# Antibody mutations against the sulfur carrier protein ThiS

The target is bacterial ThiS: MKVRINGREEIIDEEMTILSLLNSKGINPSMVVVEYNYEIPDKEKWDSILINGGDNIEIIKFIGGG

The starting antibody Fv, numbered sequentially along each chain, is: VH: QVQLVQSGAEVKKPGASVKLSCKASGYQPRFYVFHWVRQAPGQSLEWLGWIFPFYDVTQYSQKFQDRVTITRDTSARTSYMELSSLRSGDTAVYFCARKGFDEDRGLDEYWGKGTLVTVSS VL: DIQMTQSPDSLAVSLGERATINCKSSQSLYDDFLEENELAWYQQKPGQPPKVLIYWGSTRASGVPDRFSASGSGTDFTLTISSLQAADVAVYYCHQSYELPLTFGQGTKVEIK

Backbone model:
Amino acid sequence: MKVRINGREEIIDEEMTILSLLNSKGINPSMVVVEYNYEIPDKEKWDSILINGGDNIEIIKFIGGG
Amino acid sequence: QVQLVQSGAEVKKPGASVKLSCKASGYQPRFYVFHWVRQAPGQSLEWLGWIFPFYDVTQYSQKFQDRVTITRDTSARTSYMELSSLRSGDTAVYFCARKGFDEDRGLDEYWGKGTLVTVSS
Amino acid sequence: DIQMTQSPDSLAVSLGERATINCKSSQSLYDDFLEENELAWYQQKPGQPPKVLIYWGSTRASGVPDRFSASGSGTDFTLTISSLQAADVAVYYCHQSYELPLTFGQGTKVEIK
């Protein structure tokens, strides 16, 4: 399915959650903030939110120099 | 306009604890963390840990993990750092920094002026 | 832990001349997913907190003069002051935010010759 991640279109597998997307990219969940369709879901919900085609996802590495 | 106000200097004996505060005022970005960093006299900066207030999540430097506790009071825009079992090597200036990123404004980073903690017998 | 090593430890430069500070990390700071280097440069004057000059390896923070620039990628980074001013006398630190614990270089003291 086609989604938008950090301003770029990507094709990802079906049946992916926010958490499984982070894991598939090797991203440490404790190092990022996720904005899902312009809202910030609680971290506890990341493995229960299924990503849909056309979704907009911003993955922000919030700490450090930027 | 944005200010991070830290609590006043502390003099402590070995074995004691200290709890420092850092209050932010003014503009607040949508996403931010509080960092705690110390600097011993004449030395480089040493990261202690951070708190992600939105998620109430903390991470600590492994060196300090058994002695440091970082907390927050979101309604007061304040972070606290407590360091226990103090020793003379803990004498340093303790800084807080609020780091955030705004899509339109870029990096939003401010530092407190630091709190001197002196540990002496 | 990622070690950050700066060179030189101190640097004396005449007013108006170029100052160059190098920083080397013990592993790459380039994040393939974010397409950014997780490297920042800080300036610290006596009795003051650090002030960020550069983030993401080369992006100048708001309000930082154009004479400050930075380059590099991966493990090797450079901060350049194109025309040293009296106000630039300070200690400069590189800083990585690629992985925990966050770490700083040992600092480079910049003085007027």

Every structure and outcome here is a computed prediction, not a measurement.

## Step 1: VL Asp31→Tyr, Ser97→Asn, Leu102→Met

Q: VL Asp31 forms a salt bridge with target Lys61. In CDR-L3, Ser97 meets the target's tail at Gly64 and Gly65, and Leu102 grazes Gly64. What happens when all three change?

A: Predicted binding stays about level, so the start remains the working design. VL Tyr31 packs on target Lys61, Asn97 hydrogen-bonds to the backbone of target Lys61 and Gly64, and Met102 makes no steady contact. The new bonds may offset the lost salt bridge.

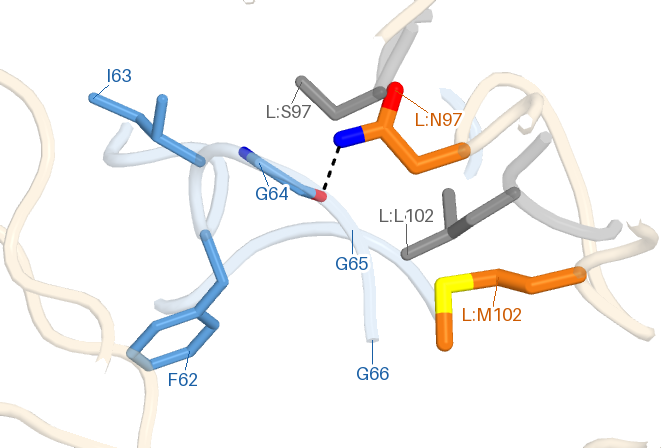
VL Ser97→Asn and Leu102→Met beside target Phe62 through Gly66, with old side chains gray, new ones orange and target residues blue. The close-ups each come from a single predicted structure, whose polar contacts are dashed; the text goes by what most predictions agree on, which may be fewer bonds.

## Step 2: VL Glu38→Trp

Q: VL Glu38, in CDR-L1, only brushes target Lys61 and Gly66. How does a large ring fare here?

A: It is predicted to boost binding and joins the working design. VL Trp38 packs on target Lys61, and VL Phe33 gains contact with target Asn6. Lysine has a long hydrocarbon stem, which the indole probably covers better than glutamate does.

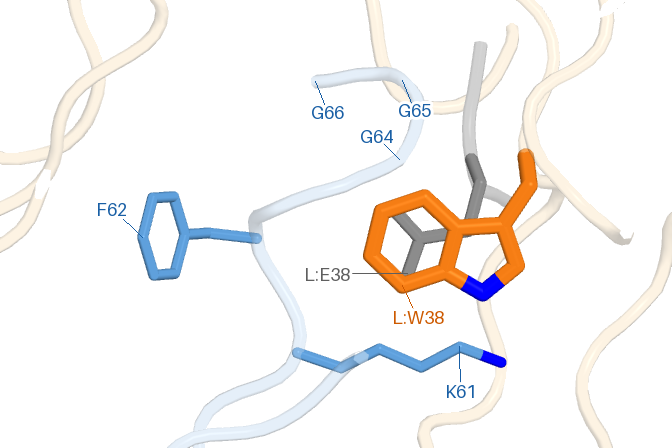
VL Glu38→Trp with target Lys61, Phe62 and Gly64 through Gly66.

## Step 3: VH Phe52→Pro; VL Phe33→Asp, Trp38→Leu

Q: VH Phe52 rests on target Val33, Phe62 and Ile63. VL Phe33 covers target Ile5, Asn6, Lys25, Ile27 and Ile59, while VL Trp38 lies on Lys61. What does replacing these aromatics do?

A: The model predicts diminished binding, and the mutations are dropped. VH Pro52 keeps only target Phe62, VL Leu38 touches target Gly64, and VL Asp33 leaves its patch for a salt bridge with target Lys61. That charge pair apparently cannot repay the lost packing.

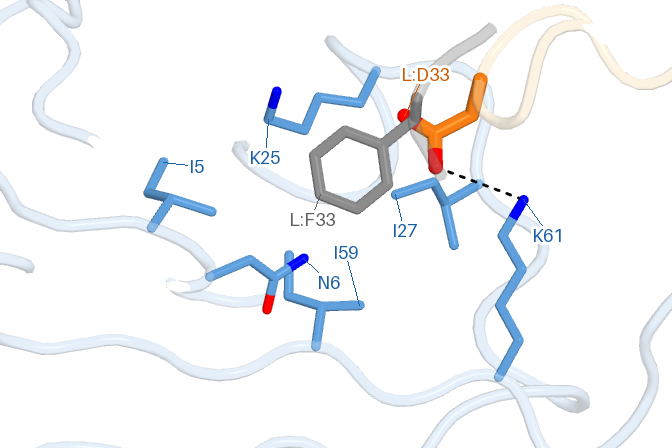
VL Phe33→Asp with target Ile5, Asn6, Lys25, Ile27, Ile59 and Lys61.

## Step 4: VH Glu103→Gly, Asp104→Ala; VL Ser97→His

Q: In CDR-H3, VH Glu103 sits near the like-charged target Glu35, and VH Asp104 has no stable contact. VL Ser97 holds target Gly64 and Gly65. What comes of removing two acids and adding histidine?

A: A large boost in binding is predicted, and all three are carried forward. The pose shifts: VH Lys99 releases target Gly64, VL His97 hydrogen-bonds to the backbone of target Phe62 and Gly64, and VL Tyr98 pairs its backbone with target Gly64 and Gly65. Neither new VH residue holds the target. Reduced repulsion and a better grip on the tail may both contribute.

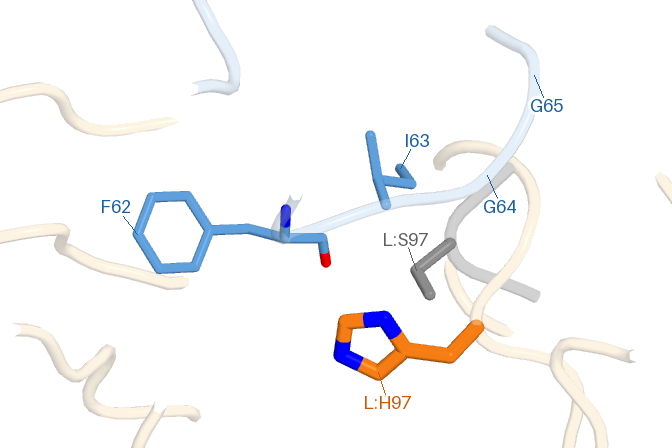
VL Ser97→His with target Phe62 through Gly65.

## Step 5: VH Phe31→Leu, Tyr55→Asp, Phe101→Ser

Q: VH Phe31 spans target Val33, Ile40, Ile60 and Phe62. VH Tyr55 touches target Val33 and Lys43, and VH Phe101 leans on target Phe62. How do smaller side chains compare?

A: They are predicted to diminish binding sharply and are not kept. No reliable pose emerges. Taking three rings off a mostly hydrophobic face is a plausible cause, though none can be singled out.

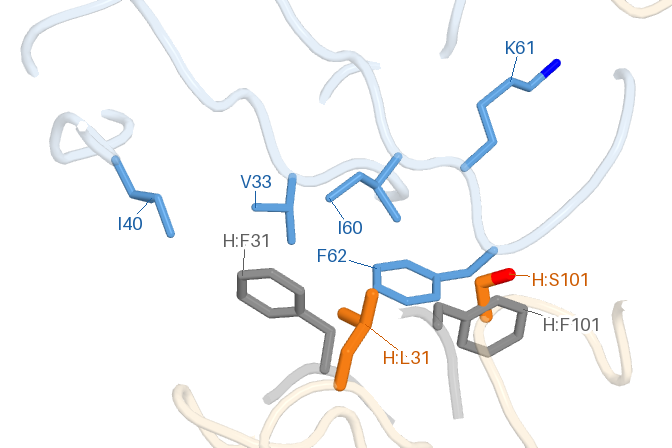
VH Phe31→Leu and Phe101→Ser, laid onto the earlier pose, with target Val33, Ile40 and Ile60 through Phe62.

## Step 6: VH Tyr55→Asp, Phe101→Tyr; VL Leu102→Thr

Q: VH Tyr55 still meets target Val33 and Lys43, VH Phe101 meets target Phe62, and VL Leu102 skims target Ile63. What follows from these more polar replacements?

A: Predicted binding hardly moves, and the working design stands. VH Asp55 just reaches target Lys43, VH Tyr101 packs on target Ile60 and Phe62, and VL Thr102 has no lasting contact. Since Asp55 is tolerated here, step 5 more likely suffered at VH 31 or 101.

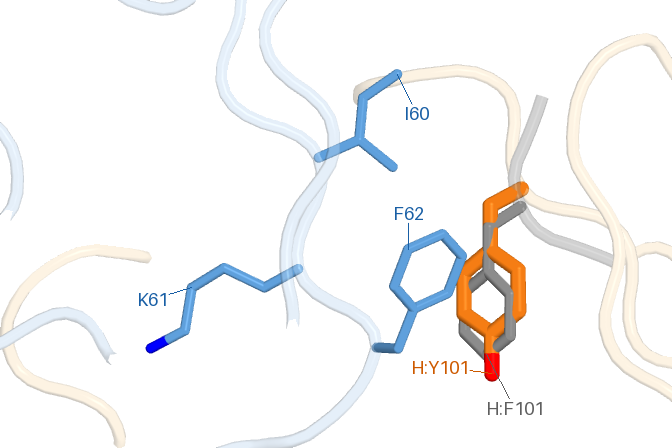
VH Phe101→Tyr with target Ile60, Lys61 and Phe62.

## Step 7: VL Tyr98→Gln

Q: VL Tyr98 packs on target Gly64 and Gly65 and bonds to both through its backbone. Does the side chain matter?

A: Glutamine is predicted to diminish binding greatly, so tyrosine stays. Only the backbone bond to target Gly65 survives, and VL His97 loses its bond to target Phe62. Glycines expose flat backbone, and a ring lying against them probably steadies the hydrogen bonds.

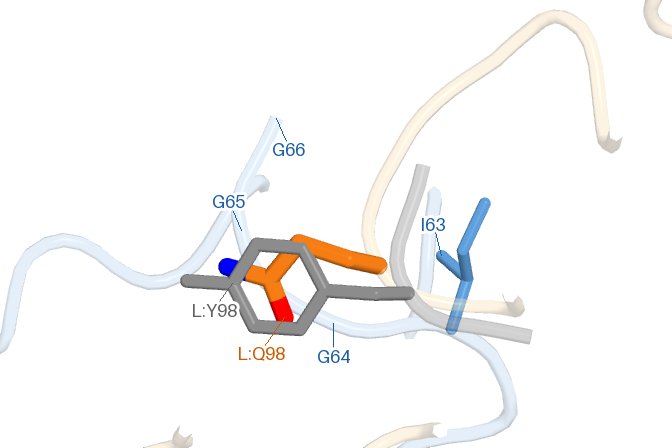
VL Tyr98→Gln with target Ile63 through Gly66.

## Step 8: VH Phe101→Lys

Q: VH Phe101 sits against target Phe62. What does a long, charged side chain do there?

A: Binding is expected to diminish steeply, and the mutation is discarded. VH Lys101 reaches target Ile60 and Phe62, but VL His97 and Tyr98 lose part of their hold on the tail. A charge likely suits this greasy surface less well than the Phe or Tyr ring.

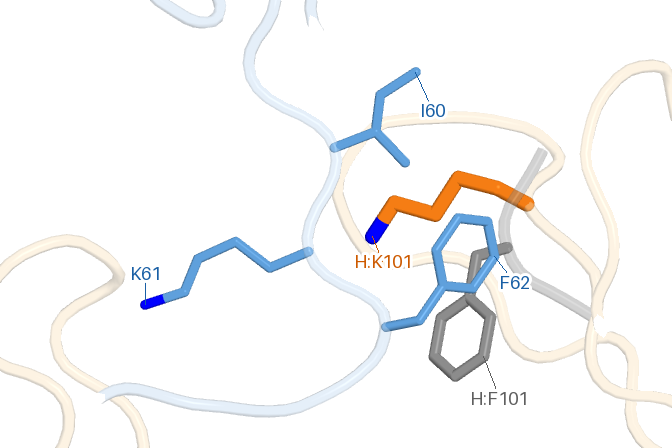
VH Phe101→Lys with target Ile60, Lys61 and Phe62.

## Step 9: VH Tyr55→Leu; VL Tyr98→Trp, Leu100→Val

Q: VH Tyr55 contacts target Val33 and Lys43, VL Tyr98 lies along target Gly64 and Gly65, and VL Leu100 touches target Ile63. How does this reshuffling of bulk fare?

A: The trio is predicted to boost binding and enters the working design. VH Leu55 packs on target Phe62, VL Trp98 preserves the packing and backbone bonds to the glycines, and VL Val100 only grazes target Ile63. The broader ring or the leucine contact could be responsible; neither is tested alone.

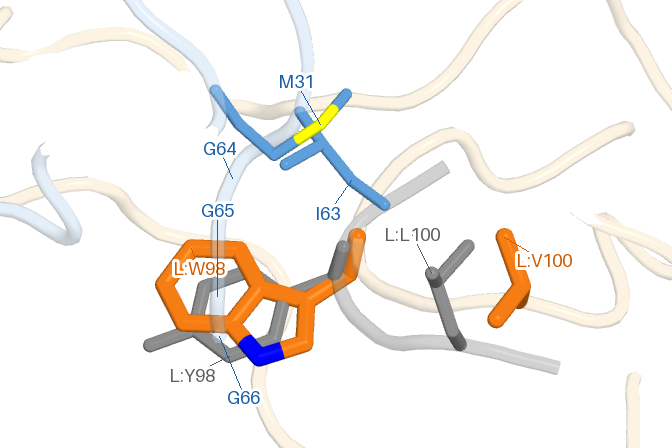
VL Tyr98→Trp and Leu100→Val with target Met31 and Ile63 through Gly66.

## Step 10: VH Val33→Glu, Phe101→Lys, Asp102→Glu

Q: VH Val33 and Asp102 have no steady contacts, while VH Phe101 packs on target Phe62. What is the effect of charges at all three?

A: Predicted binding is much diminished, and none is kept. VH Glu33 brushes target Phe62 and Ile63, VH Lys101 moves to target Ile60, and VH Glu102 stays clear. Two new charges beside hydrophobic residues are the likely cost.

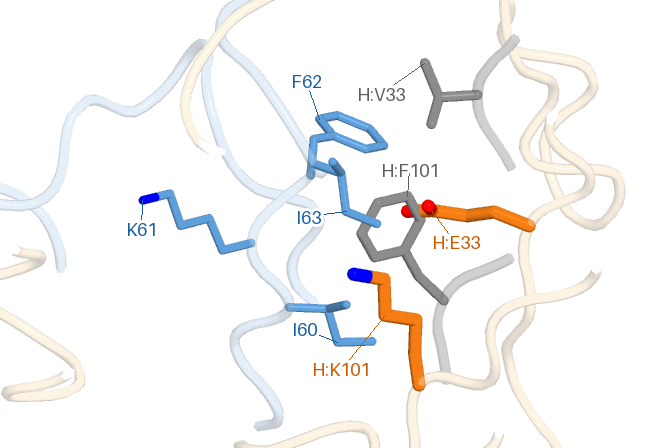
VH Phe101→Lys and Val33→Glu with target Ile60 through Ile63.

## Step 11: VH Arg30→Ile, Leu55→Phe; VL Trp38→Lys

Q: VH Arg30 makes no lasting contact, VH Leu55 touches target Phe62, and VL Trp38 now stretches along target Lys61 through Gly64. What do these swaps bring?

A: They are predicted to diminish binding severely and are set aside. The complex cannot be placed with confidence. VL Lys38 is a natural suspect, since it gives up a broad ring and puts positive charge near target Lys61, but it is not isolated.

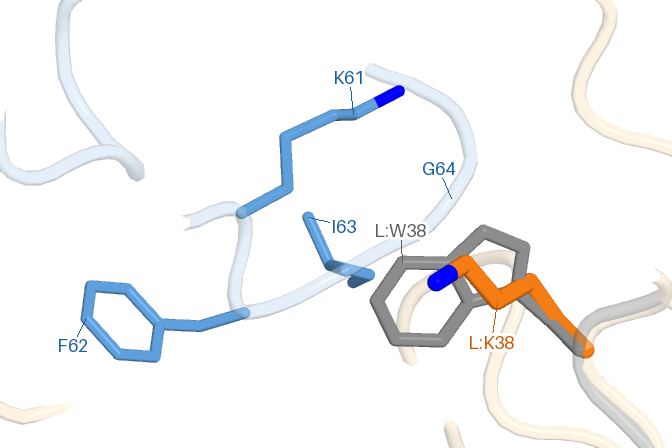
VL Trp38→Lys, laid onto the earlier pose, with target Lys61 through Gly64.

## Step 12: VH Phe52→Ile; VL Phe33→Tyr, Leu34→Arg

Q: VH Phe52 packs on target Met31 and Phe62. VL Phe33 fills the patch around target Ile5, Ile27 and Ile59, and VL Leu34 touches target Lys61. How do the replacements compare?

A: A large drop in binding is predicted, leaving the working design unchanged. No dependable pose is found. Arginine may repel target Lys61, the added hydroxyl may fit the patch poorly, or the VH ring may be missed.

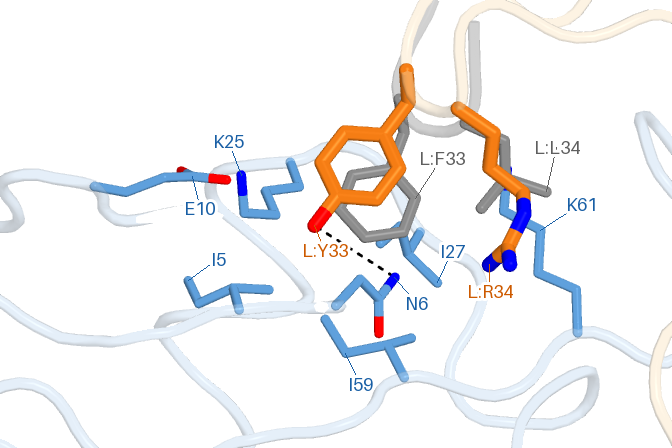
VL Phe33→Tyr and Leu34→Arg with target Ile5, Asn6, Lys25, Ile27, Ile59 and Lys61.

## Step 13: VH Phe101→Lys

Q: VH Phe101 still rests on target Phe62. How does lysine alone behave with the step 9 mutations in place?

A: Once again it is predicted to diminish binding greatly and is rejected. This time the pose itself is uncertain. The same result in two backgrounds supports a preference for an uncharged ring.

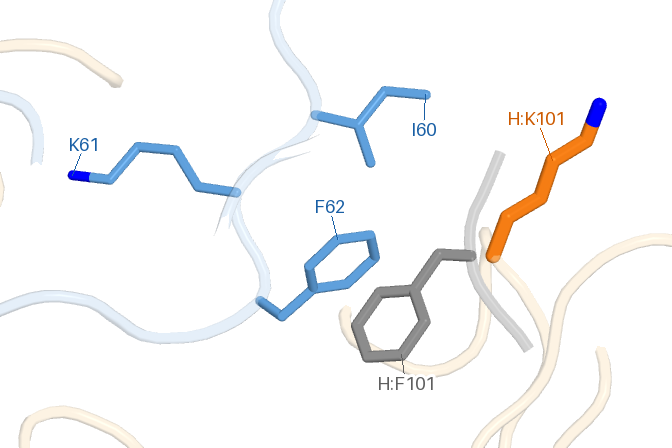
VH Phe101→Lys, laid onto the earlier pose, with target Ile60 through Phe62.

## Step 14: VH Phe31→Tyr, Phe101→Gly; VL Leu34→Lys

Q: VH Phe31 covers target Val33, Ile40, Ile60 and Phe62, VH Phe101 shares Phe62, and VL Leu34 meets target Lys61. What results from a hydroxyl, a glycine and a lysine?

A: Modelled binding diminishes heavily, so all are dropped. With no trustworthy pose, the cause is open. Glycine removes ring packing, lysine approaches a like charge, and the hydroxyl may be hard to bury.

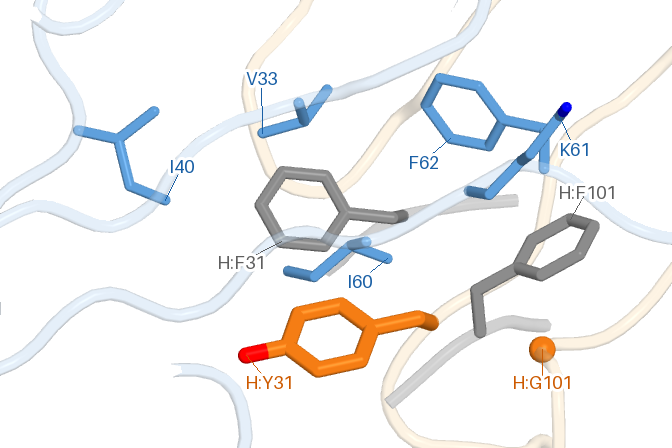
VH Phe31→Tyr and Phe101→Gly with target Val33, Ile40 and Ile60 through Phe62.

## Step 15: VH Val33→Glu

Q: VH Val33, in CDR-H1, has no steady hold on the target. What does glutamate do by itself?

A: It is predicted to diminish binding drastically, and valine is retained. No convincing pose forms. Step 10 placed this glutamate beside target Phe62 and Ile63, so it may bury an unpaired charge. A position can matter without a steady contact.

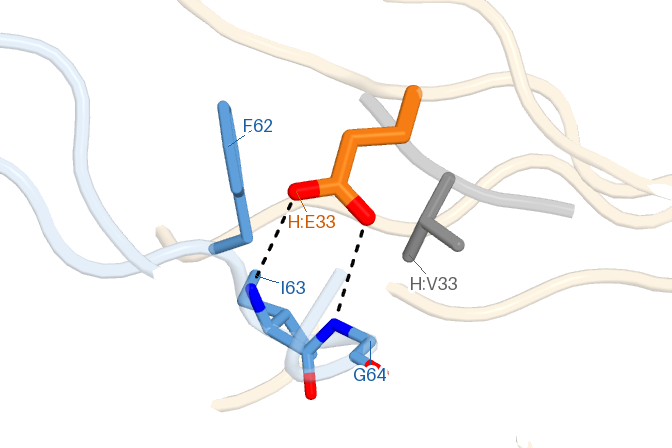
VH Val33→Glu with target Phe62, Ile63 and Gly64.

## Step 16: VL Asp31→Trp, Phe33→Asn, Trp38→Ala

Q: All three residues contact target Lys61, VL Asp31 through a salt bridge. VL Phe33 also covers the target's Ile5 patch, and VL Trp38 follows the tail. What happens when CDR-L1 is rearranged?

A: The prediction is strongly diminished binding, and the set is discarded. The model settles on no clear pose. Because step 1 tolerates an aromatic at VL 31, losing the rings at VL 33 and 38 seems the likelier cause, echoing step 3.

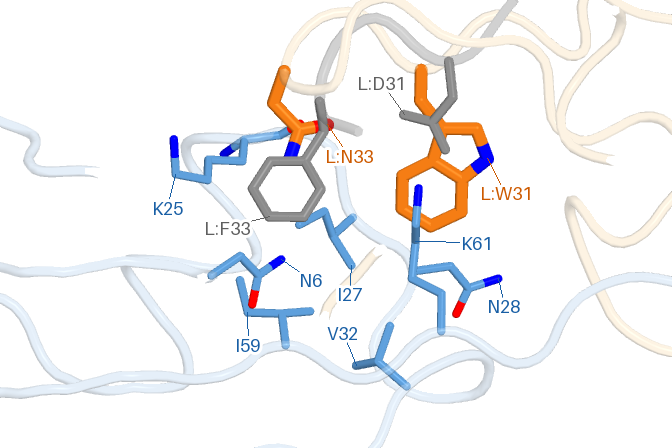
VL Phe33→Asn and Asp31→Trp with target Asn6, Lys25, Ile27, Ile59 and Lys61.

## Step 17: VH Pro53→Val

Q: VH Pro53, in CDR-H2, makes no stable target contact. What does valine change?

A: Predicted binding is essentially unaffected, and proline stays. VH Val53 also remains off the target, while VH Val57 picks up target Met31. The loop seems to accommodate either residue.

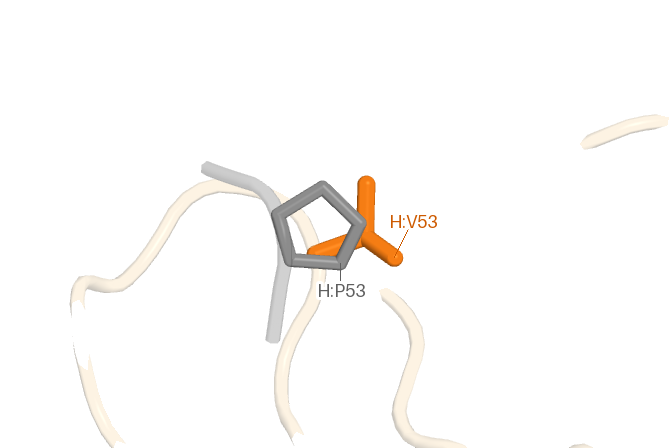
VH Pro53→Val, with no target residue near enough to be drawn.

## Step 18: VL His97→Ser

Q: VL His97 bonds backbone to backbone with target Gly64. What does restoring the original serine do?

A: The reversal is predicted to diminish binding markedly, so histidine remains. The pose becomes unreliable. Serine could make the same backbone bond, so that contact does not explain the result. Histidine may support the shifted arrangement from step 4.

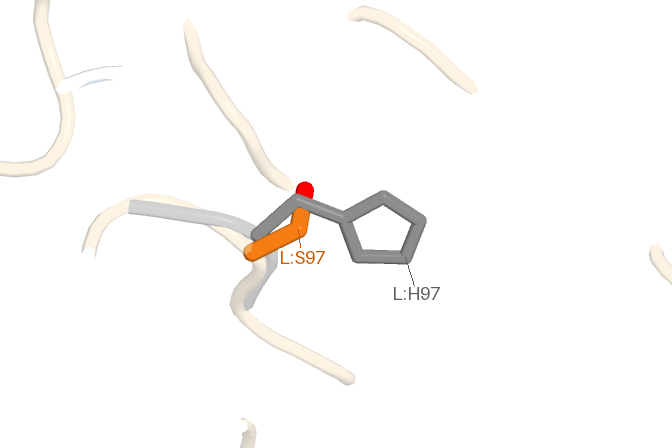
VL His97→Ser, laid onto the earlier pose, with no target residue near enough to be drawn.

## The resulting design

The best design is the one from step 9, with a confident modelled interface and predicted binding far above the start. It carries VH Tyr55→Leu, Glu103→Gly and Asp104→Ala, plus VL Glu38→Trp, Ser97→His, Tyr98→Trp and Leu100→Val.

Its sequence is: VH: QVQLVQSGAEVKKPGASVKLSCKASGYQPRFYVFHWVRQAPGQSLEWLGWIFPFLDVTQYSQKFQDRVTITRDTSARTSYMELSSLRSGDTAVYFCARKGFDGARGLDEYWGKGTLVTVSS VL: DIQMTQSPDSLAVSLGERATINCKSSQSLYDDFLEENWLAWYQQKPGQPPKVLIYWGSTRASGVPDRFSASGSGTDFTLTISSLQAADVAVYYCHQHWEVPLTFGQGTKVEIK

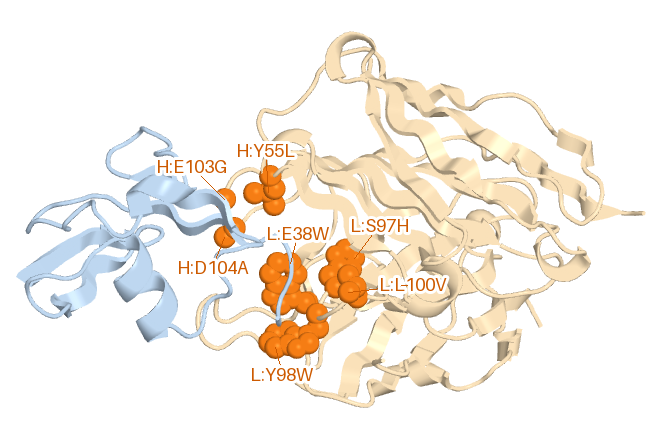
The final complex, target pale blue and binder pale orange, with side chains that differ from the start as orange spheres.

## What ThiS wants from a binder

The predictions favor hydrophobic, mostly aromatic cover around target Phe62, supplied by VH Phe31, Phe52, Leu55 and Phe101. VH Trp50 extends that cover to target Met31 and Ile63, and VH Phe54 to target Val33.

On the light chain, they favor VL Phe33 in the patch around target Ile5, Ile27 and Ile59, and VL Trp38 along target Lys61 through Gly64. The target's glycine tail is best met by backbone hydrogen bonds, with histidine at VL 97 and a large aromatic at VL 98. VL Asp31 and Glu35 add salt bridges to target Lys61 and Arg8, though the first appears replaceable.

The predictions argue most directly against lysine at VH 101, glutamate at VH 33, serine at VL 97 and glutamine at VL 98. With less certainty, since these changes come in groups, they also disfavor positive charge beside target Lys61, an acid near target Glu35, and shrinking the rings at VH 31 and 52 or VL 33 and 38.